The antibody Fv studied here covered a patch of β-strands and adjoining loops on a biotin/lipoyl-binding protein from Flavobacteriaceae. This surface offered exposed aromatic rings, a proline-containing loop and a stretch of strand backbone free to form hydrogen bonds. All structures and outcomes described here were predicted by a model, and none was measured.

Target sequence: MEKKGTTSTQTETKLEKGKTQSIFLPTTGNQRGFILTKWYVKPGDIVKSGDVICEIENKKITMEFETFYSGKIVNTCRLNQKLTNGTEIVKIVGI

Starting binder: VH: EVQLVQSGAEVKKPGESLKISCKGSGYDFTDYVIGWVRQMPGEGLEWLGIINPFQSATKYSPSFQGQVTISVDKSINTAYLHWSSLKASDTAMYFCARGPLGKILDDSGEYRVDPWGQGTLVTVSS VL: EIQMTQSPSTLSASVGDRVTITCRASQSNIYNLAWYQQKPGKAPKLLIYKVSNLESGVPSRFSASGSGTEFTLTISGLQPDDFATYYCQQGTTTRWAFGQGTKVEIK

Structure prediction before any mutation:
């Protein structure tokens, strides 16, 4: 599942039809320990870039996370698990 | 200590390409977005687009989509704004600025676009 | 889509005056609105975040308020250092919108 170092990274805000994109949350430097506490979307939902998709929190902050990608939600990770850098939280497919 | 440092001023001719840079330091570069803002001479601030450096995901202002490319090199904590073919109307000051990854909801949280880079003056003249 | 309209475009005032700048949003429920000060050739400087919170190090003569679609920045007791252009801004992670700016000129 790791990206190769020589493979170009996808930067598009709209995915080609049928292509999937995993969304990851990086750990903030002093805000590590995020827990995903709420989904605003579910598999099958259509989202647009800028839509709020979930809520995460740690000891210091509660944050509504926005998608950069538009498409259909394929899956979501379970609630109340600790998020770390590189954790896939949701997968979106282009439509 | 948190800083965004931009590349120096540029003087270019129409049709030339250009890539300007914005290097972040003093914080975890992939934990924030970087936005680019244009200011034409004597005019206001215009948002060009935003990049999530961890995902390399971008969102462009509709007015600028297809006209510029925003990218990052995470290994050196640097974001870029790139034109493949400059126009005289691209003459402006260009700023980068750091923004949050999401909307912060509680009393300890803040939605802030801060810090800003010092700006890069781009002059395009025939 | 969210459009921010500032008024006035230019404001002339004397040292010591109270000045008020208005920013109107095309949509309601703006609660992440910020205000910036910019001097010629310099980057914008954050003054106010989240509608009414004063950024650290900003003089207390600056204040801001608002709700719905209308927001204001007030400078009580204008000082020579306050000669600048002011911008309101609404932002999300994926979209930033700025007002057109208000230039404050000191007589």
């Amino acid at each position: 599942m790791e990206k190769k170092g020589t493979t170009s990274t996808q930067t598009e805000t709209k995915l080609e039809k049928g292509k999937t994109q995993s969304i990851f949350l990086p750990t903030t430097g002093n805000q590590r320990g995020f827990i995903l506490t709420k989904w605003y979307v579910k598999p099958g939902d259509i989202v647009k870039s800028g839509d709020v998709i979930c809520e995460i929190e740690n000891k210091k902050i509660t944050m509504e996370f926005e998608t950069f990608y538009s498409g259909k939600i394929v899956n979501t990770c379970r609630l109340n698990q600790k998020l770390t850098n590189g954790t896939e939280i949701v997968k979106i497919v282009g439509i | 200590e948190v800083q965004l440092v931009q590349s120096g001023a540029e003087v270019k001719k129409p049709g030339e390409s250009l890539k300007i840079s914005c290097k972040g330091s003093g914080y975890d570069f992939t934990d924030y977005v970087i936005g680019w803002v244009r200011q034409m001479p004597g005019e206001g601030l215009e948002w060009l687009g935003i990049i999530n450096p961890f995902q390399s995901a971008t969102k462009y202002s509709p007015s600028f989509q297809g006209q510029v490319t925003i990218s990052v090199d995470k290994s050196i904590n640097t974001a870029y704004l790139h034109w493949s073919s400059l126009k005289a109307s691209d003459t402006a000051m260009y700023f980068c600025a750091r923004g949050p990854l999401g909307k912060i909801l509680d009393d300890s949280g803040e939605y802030r676009v801060d810090p800003w880079g010092q700006g890069t003056l781009v002059t395009v003249s025939s | 889509e969210i459009q921010m309209t500032q008024s006035p475009s230019t404001l002339s005032a004397s040292v010591g005056d109270r000045v008020t700048i208005t920013c109107r949003a095309s949509q309601s429920n703006i609660y992440n609105l910020a205000w910036y000060q910019q001097k010629p050739g310099k980057a914008p400087k954050l003054l106010i975040y989240k509608v009414s919170n004063l950024e650290s190090g900003v003089p207390s003569r600056f204040s801001a308020s608002g709700s719905g679609t209308e927001f204001t920045l007030t400078i009580s007791g204008l000082q020579p250092d306050d000669f600048a252009t002011y911008y309101c801004q609404q932002g999300t992670t994926t979209r930033w919108a700025f007002g057109q700016g208000t230039k404050v000129e000191i007589k």

Binder residues carry the prefix H: (heavy chain) or L: (light chain), and target residues carry none. Numbering is sequential along each chain and follows no antibody scheme.

In the starting model, CDR-H3 ran along Lys60 to Glu64, pairing its backbone with Thr62 and Glu64. Residues from CDR-H1, CDR-H2 and CDR-L3 surrounded Phe68, while H:Phe54 lay against Phe24 and Pro26. A script chose the substitutions, and each mutant was built on the running best and compared with it.

## Mutant 1: L:Gly91→His

L:Gly91, in CDR-L3, had no lasting contact with the target. Introducing histidine raised the predicted affinity, and the substitution was carried forward. The histidine made no stable contact either, and the backbone of L:Thr94 lost its hydrogen bond to Glu66. The contacts did not explain the gain, although replacing a flexible glycine may have steadied the loop.

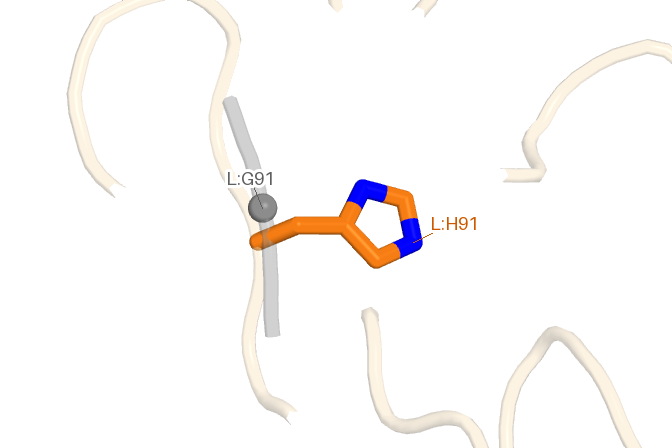
L:Gly91→His, with the old residue in gray and the new in orange; target residues, blue in the close-ups, are too distant to appear here. Here and below, any dashes link polar atoms that lie close in one sampled model; a bond that most other predictions lack is treated as absent in the text.

## Mutant 2: H:Thr58→Asn

H:Thr58, in CDR-H2, hydrogen-bonded to Thr13 through both backbone and side chain. With asparagine, the predicted interface was worse than that of the running best. The new residue rested against Glu12, the bonds to Thr13 were gone, and H:Glu110 left Ile61. Asparagine lacks the β-branch of threonine, which may have helped keep this segment extended.

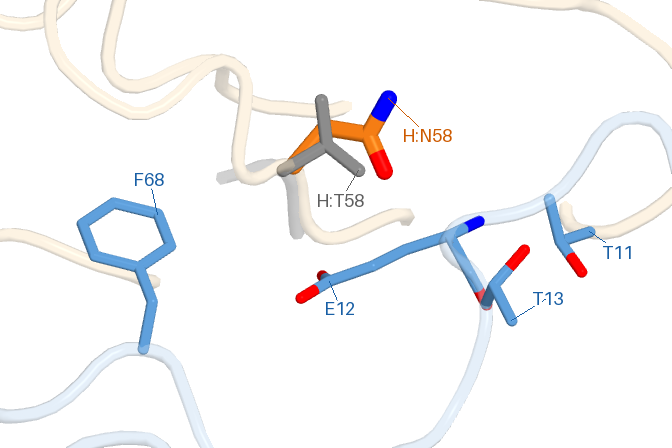
H:Thr58→Asn beside Thr11, Glu12, Thr13 and Phe68.

## Mutant 3: H:Ile50→Phe

H:Ile50, in CDR-H2, was among the side chains enclosing Phe68. Computed affinity worsened greatly with phenylalanine in its place. The ring found no stable target contact, and the binder adopted a different pose. The space around Phe68 probably could not accommodate a larger, more rigid group.

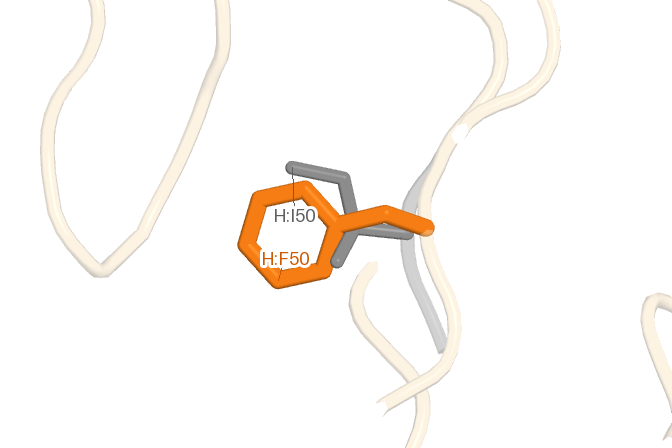
H:Ile50→Phe, with the previous binder superposed on the new pose and no target residue near enough to draw.

## Mutant 4: L:Arg95→Gly

L:Arg95, in CDR-L3, did not consistently touch the target. When glycine was introduced there, predicted binding declined sharply. Glycine also made no stable contact, but H:Gln55 lost its hydrogen bond to Ser22, H:Thr58 its backbone pairing with Thr13, and L:Thr93 its contact with Phe68. Losses across both chains suggested that arginine supported the shape of the binding site, or that glycine left the loop too mobile.

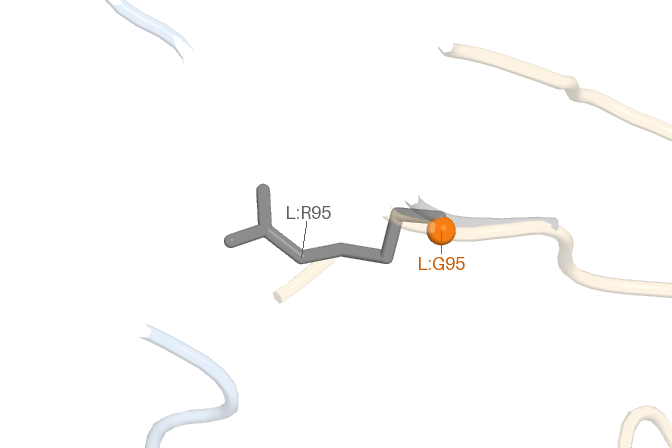
L:Arg95→Gly, with the previous binder overlaid on the new pose and no target residue in range.

## Mutant 5: H:Asp28→Tyr

H:Asp28, in CDR-H1, lay against Gly29. The tyrosine mutant represented essentially no change in predicted binding, and aspartate was kept. The ring reached both Gly29 and Asn30, and H:Tyr60 gained a contact with Gln10. The added contacts may have been too exposed to contribute much.

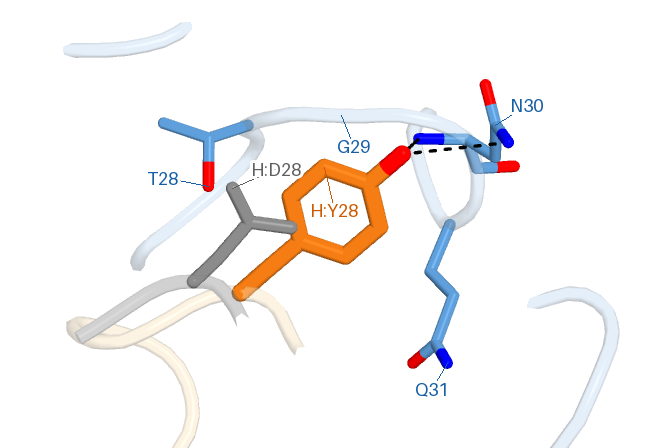
H:Asp28→Tyr beside the target loop from Thr28 to Gln31.

## Mutant 6: H:Lys103→Leu

H:Lys103, in CDR-H3, lay against Glu64 and shared a backbone hydrogen bond with it. The leucine mutant was expected to bind about as avidly as the running best and was not retained. Both interactions survived a shift in pose. H:Asp31 gained contacts with Thr27 and Thr28, and L:Thr92 bonded to Glu66, while H:Val33 left Phe68 and H:Glu110 left Ile61. The backbone pairing seemed to matter more here than the positive charge.

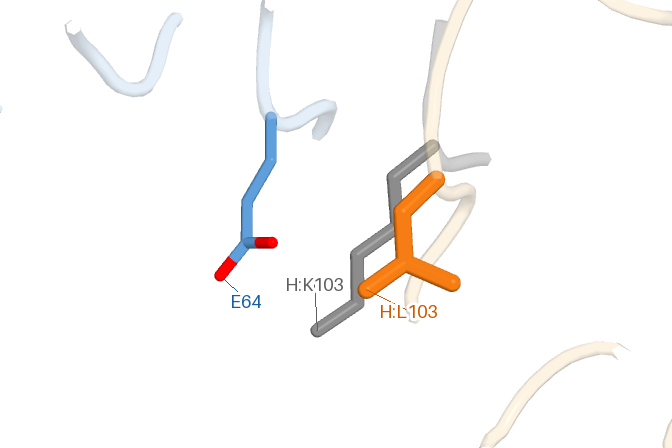
H:Lys103→Leu beside Glu64, with the previous binder superposed on the new pose.

## Mutant 7: L:Thr94→Asn

L:Thr94, in CDR-L3, contacted Gly50 and Phe68. Introducing asparagine lowered the predicted affinity. It kept only the Phe68 contact, and H:Lys59 no longer reached that ring. The methyl-bearing branch of threonine probably fitted this spot better than a polar amide.

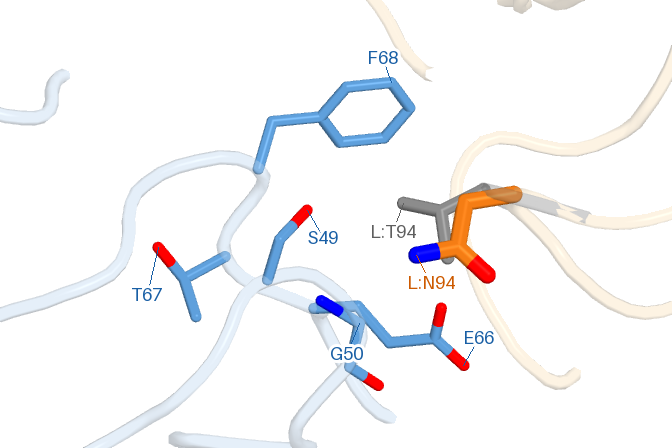
L:Thr94→Asn among Ser49, Gly50, Glu66 and Phe68.

## Mutant 8: H:Thr58→Val

Valine replaced H:Thr58, the CDR-H2 hydrogen-bonding partner of Thr13. The interface was predicted to be about equal to that of the running best, and threonine stayed. Valine only grazed Thr11, Glu12, Thr13 and Phe68. Both valine and asparagine gave up the bonds to Thr13, yet only asparagine fared worse, suggesting that a β-branched shape counted for more than those bonds.

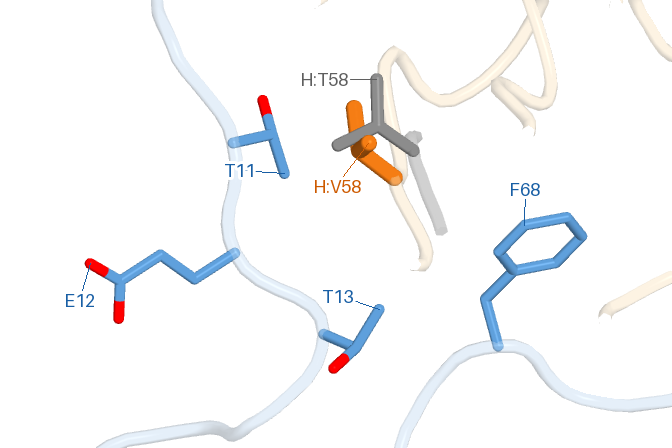
H:Thr58→Val beside Thr11, Glu12, Thr13 and Phe68.

## Mutant 9: H:Gly102→Leu

H:Gly102, in CDR-H3, made only glancing contact with Met63 and Glu64. With leucine, computed affinity worsened. The side chain met Pro26, Met63 and Phe65, H:Lys103 formed a salt bridge with Glu64, and L:Thr94 regained its backbone bond to Glu66. However, the pose shifted and H:Glu110 left Ile61. The loop may have needed the small size or backbone freedom of glycine more than the extra contacts.

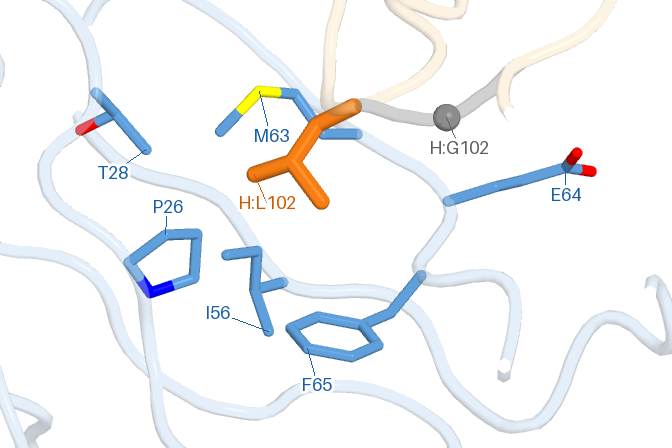
H:Gly102→Leu with Pro26, Met63, Glu64 and Phe65.

## Mutant 10: H:Phe54→Trp

H:Phe54, in CDR-H2, covered Phe24, Leu25 and Pro26. When tryptophan was introduced, predicted binding held steady, and the running best was unchanged. The indole covered the same residues, and H:Leu101 gained a contact with Phe65. This hydrophobic patch apparently accepted either aromatic ring without rewarding the larger one.

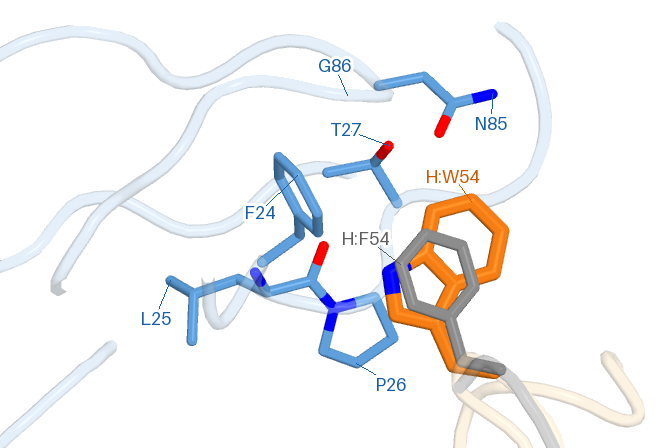
H:Phe54→Trp with Phe24, Leu25 and Pro26.

## Mutant 11: H:Asp28→Glu

H:Asp28, the CDR-H1 residue resting on Gly29, was lengthened to glutamate. The prediction showed no appreciable change from the running best, and the substitution was dropped. Glutamate exchanged the Gly29 contact for a hydrogen bond to Thr28. Together with the tyrosine mutant, this pointed to a tolerant position.

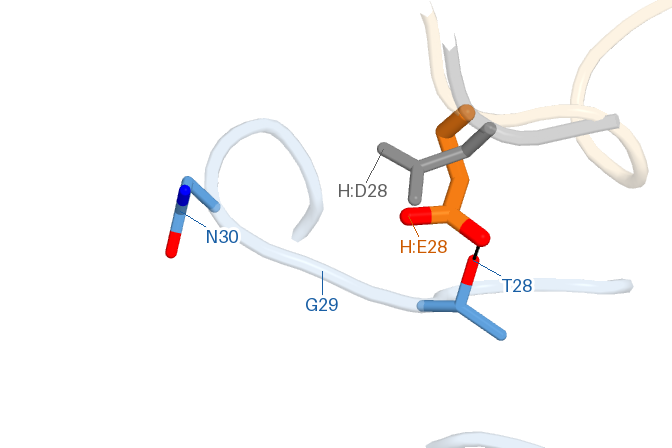
H:Asp28→Glu beside Thr28, Gly29 and Asn30.

## Mutant 12: H:Ala57→Tyr

H:Ala57, in CDR-H2, sat against Phe68 and Tyr69. The tyrosine mutant was expected to bind far less avidly than the running best. It still touched both rings, reached Thr13 and hydrogen-bonded to Glu12 and Ser49, and the pose shifted, with new contacts to Ser8, Thr9 and Tyr69. Yet H:Ile50 and H:Lys59 both lost Phe68, and H:Gln55 lost its bond to Ser22. The bulky ring probably pried the binder away from its fit around Phe68.

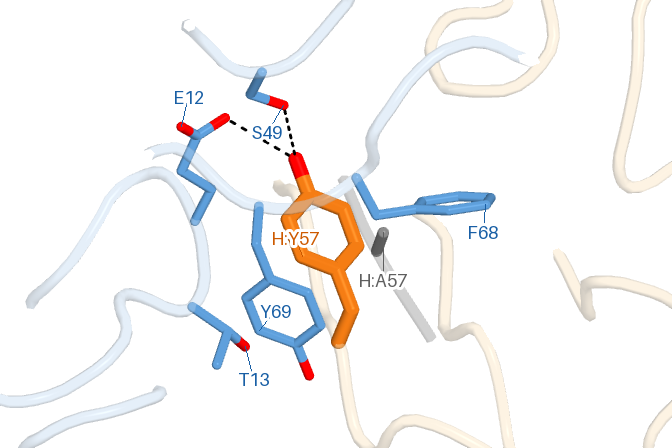
H:Ala57→Tyr among Glu12, Thr13, Ser49, Phe68 and Tyr69.

## Mutant 13: L:Thr93→Arg

L:Thr93, in CDR-L3, hydrogen-bonded to Glu66 through backbone and side chain and also touched Phe68. Introducing arginine greatly lowered the predicted affinity. The binder could not be placed reliably, so no new contacts could be assigned. Although arginine can pair with glutamate, it may have been too long for a site that suited a short hydroxyl side chain.

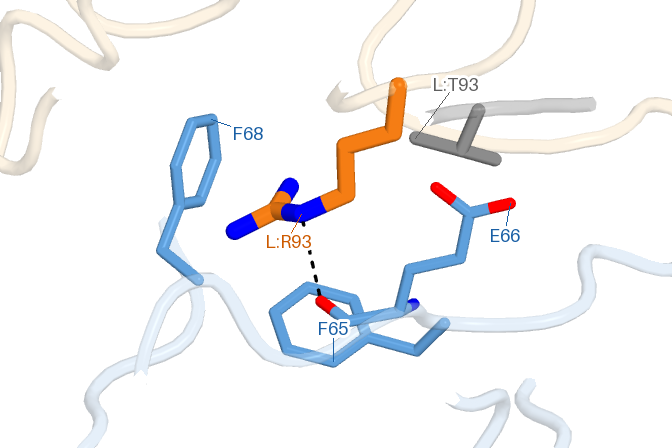
L:Thr93→Arg with Phe65, Glu66 and Phe68.

## Mutant 14: H:Asp31→Phe

In the running best, H:Asp31 of CDR-H1 only brushed Pro26, Thr28, Gly29 and Gln31. With phenylalanine, the modelled interface was about equally favorable, and aspartate was kept. The ring settled against Pro26, Arg32, Phe34 and Met63, and H:Thr69 met Gln10, but H:Lys59 left Phe68. These gains and losses may have cancelled.

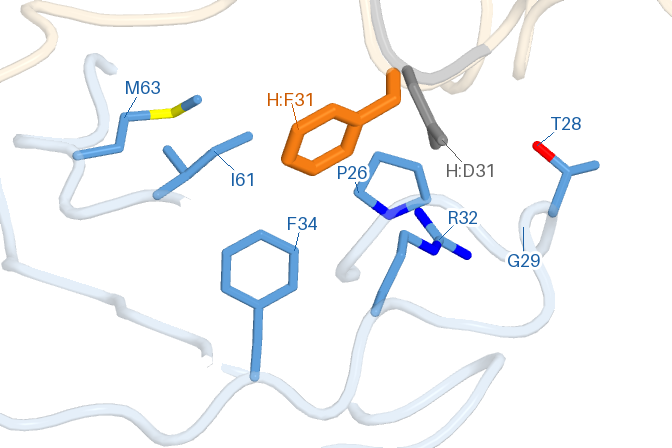
H:Asp31→Phe with Pro26, Arg32, Phe34 and Met63.

## Mutant 15: H:Ser108→Met

H:Ser108, in CDR-H3, was in marginal contact with Lys60 and Ile61. Computed affinity worsened with methionine. The new side chain lay on Ile61, while H:Glu110 lost that contact and L:Thr94 regained its backbone bond to Glu66. Methionine may merely have displaced a neighbor, at a loop position better suited to a small polar residue.

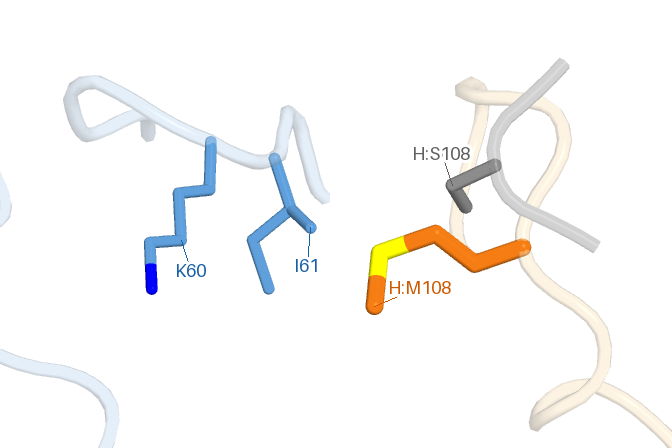
H:Ser108→Met beside Lys60 and Ile61.

## Mutant 16: H:Ala57→Thr

Threonine replaced H:Ala57, whose methyl group met Phe68 and Tyr69 from CDR-H2. Once it was introduced, predicted binding declined. Threonine touched the same rings, but the adjacent H:Thr58 lost its backbone pairing with Thr13, possibly a sign of crowding. The penalty was smaller than with tyrosine, consistent with a site that had little room beyond a methyl group.

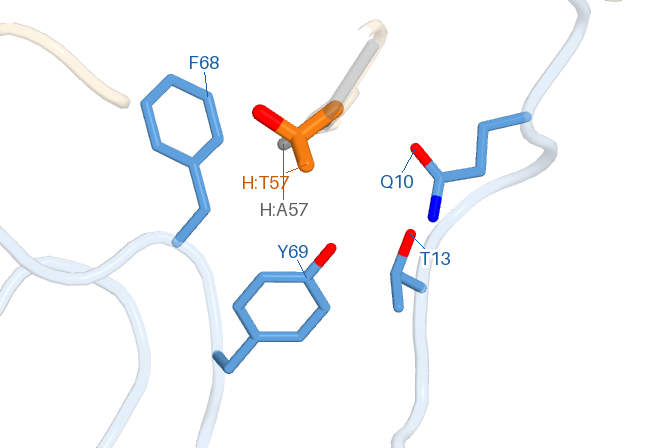
H:Ala57→Thr with Gln10, Thr13, Phe68 and Tyr69.

## Mutant 17: H:Leu101→Met

H:Leu101, in CDR-H3, contacted Pro26 and Met63. Methionine was a predicted improvement on the running best and was carried forward. It retained only Pro26, but H:Asp31 now hydrogen-bonded to Thr27 and lay against Thr28, and H:Tyr60 reached Gln10. H:Glu110 lost Ile61. The flexible, unbranched side chain may have let the target loop settle more comfortably, although the same H:Asp31 contacts had brought no net gain with H:Lys103→Leu.

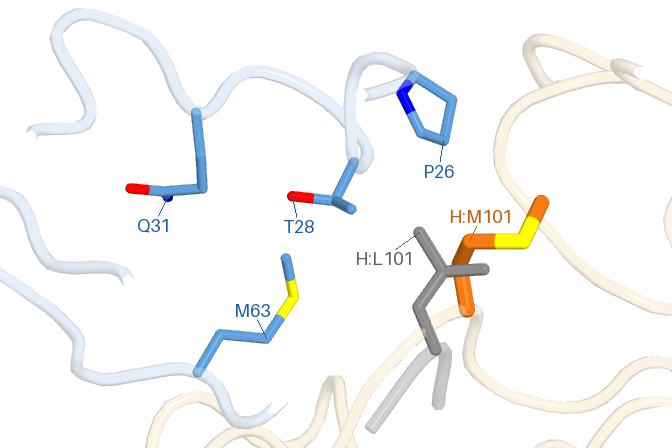
H:Leu101→Met with Pro26, Thr28, Gln31 and Met63.

## Mutant 18: H:Glu110→Leu

H:Glu110, in CDR-H3, had no persistent target contact in the new running best. The leucine mutant was expected to bind more avidly, and it was retained. Leucine nestled against Gly29, Gln31 and Ile61, and H:Asp31 gained a hydrogen bond to the Asn30 backbone, while H:Tyr60 lost contact with Gln10 and Glu12. A nonpolar side chain was probably easier than a carboxylate to bury between the target loop and Ile61.

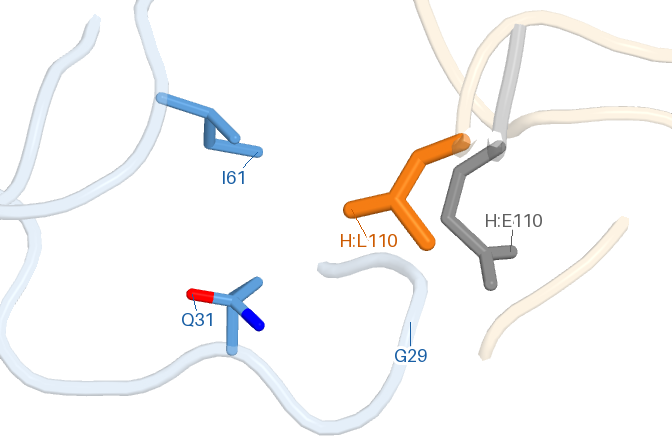
H:Glu110→Leu with Gly29, Gln31 and Ile61.

## The resulting design

The best design combined L:Gly91→His/H:Leu101→Met/H:Glu110→Leu. It was predicted to bind far better than the starting binder, and its interface was modelled with confidence.

Final binder: VH: EVQLVQSGAEVKKPGESLKISCKGSGYDFTDYVIGWVRQMPGEGLEWLGIINPFQSATKYSPSFQGQVTISVDKSINTAYLHWSSLKASDTAMYFCARGPMGKILDDSGLYRVDPWGQGTLVTVSS VL: EIQMTQSPSTLSASVGDRVTITCRASQSNIYNLAWYQQKPGKAPKLLIYKVSNLESGVPSRFSASGSGTEFTLTISGLQPDDFATYYCQQHTTTRWAFGQGTKVEIK

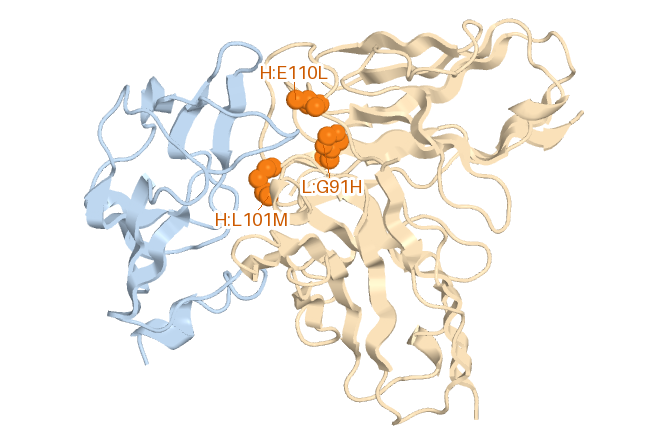
The whole final complex, with the target in pale blue, the binder in pale orange and the substituted side chains as orange spheres.

## What the predictions favored

The predictions favored a close fit around Phe68, supplied by H:Val33, H:Ile50, H:Asn52, H:Ala57, H:Lys59, L:Thr93 and L:Thr94. Where tested, this site preferred its compact residues: aliphatic isoleucine at H:50, alanine at H:57, and threonines at L:93 and L:94 beside Glu66. Nearby, either aromatic ring at H:54 covered Phe24, H:Gln55 bonded to the backbone of Ser22 and Phe24, and a β-branched residue suited H:58.

The other main anchor was CDR-H3, where H:Lys103 and H:Leu105 paired with the backbone of Glu64 and Thr62, and H:Ile104 covered Ile61 and Met63. The favored changes flanked this stretch, with a flexible hydrophobic residue at H:101 against Pro26 and a nonpolar one at H:110 against Ile61. Histidine at L:91 and arginine at L:95 were both preferred to glycine despite lacking stable target contacts, whereas H:28, H:31 and H:103 tolerated the changes tried.

The predictions argued against adding bulk around Phe68, exchanging threonine for asparagine at H:58 or L:94, and placing large hydrophobic side chains at H:Gly102 or H:Ser108. Additional contacts alone were a poor guide, and the favored designs filled nonpolar space beside CDR-H3 while preserving its backbone pairing and the enclosure of Phe68.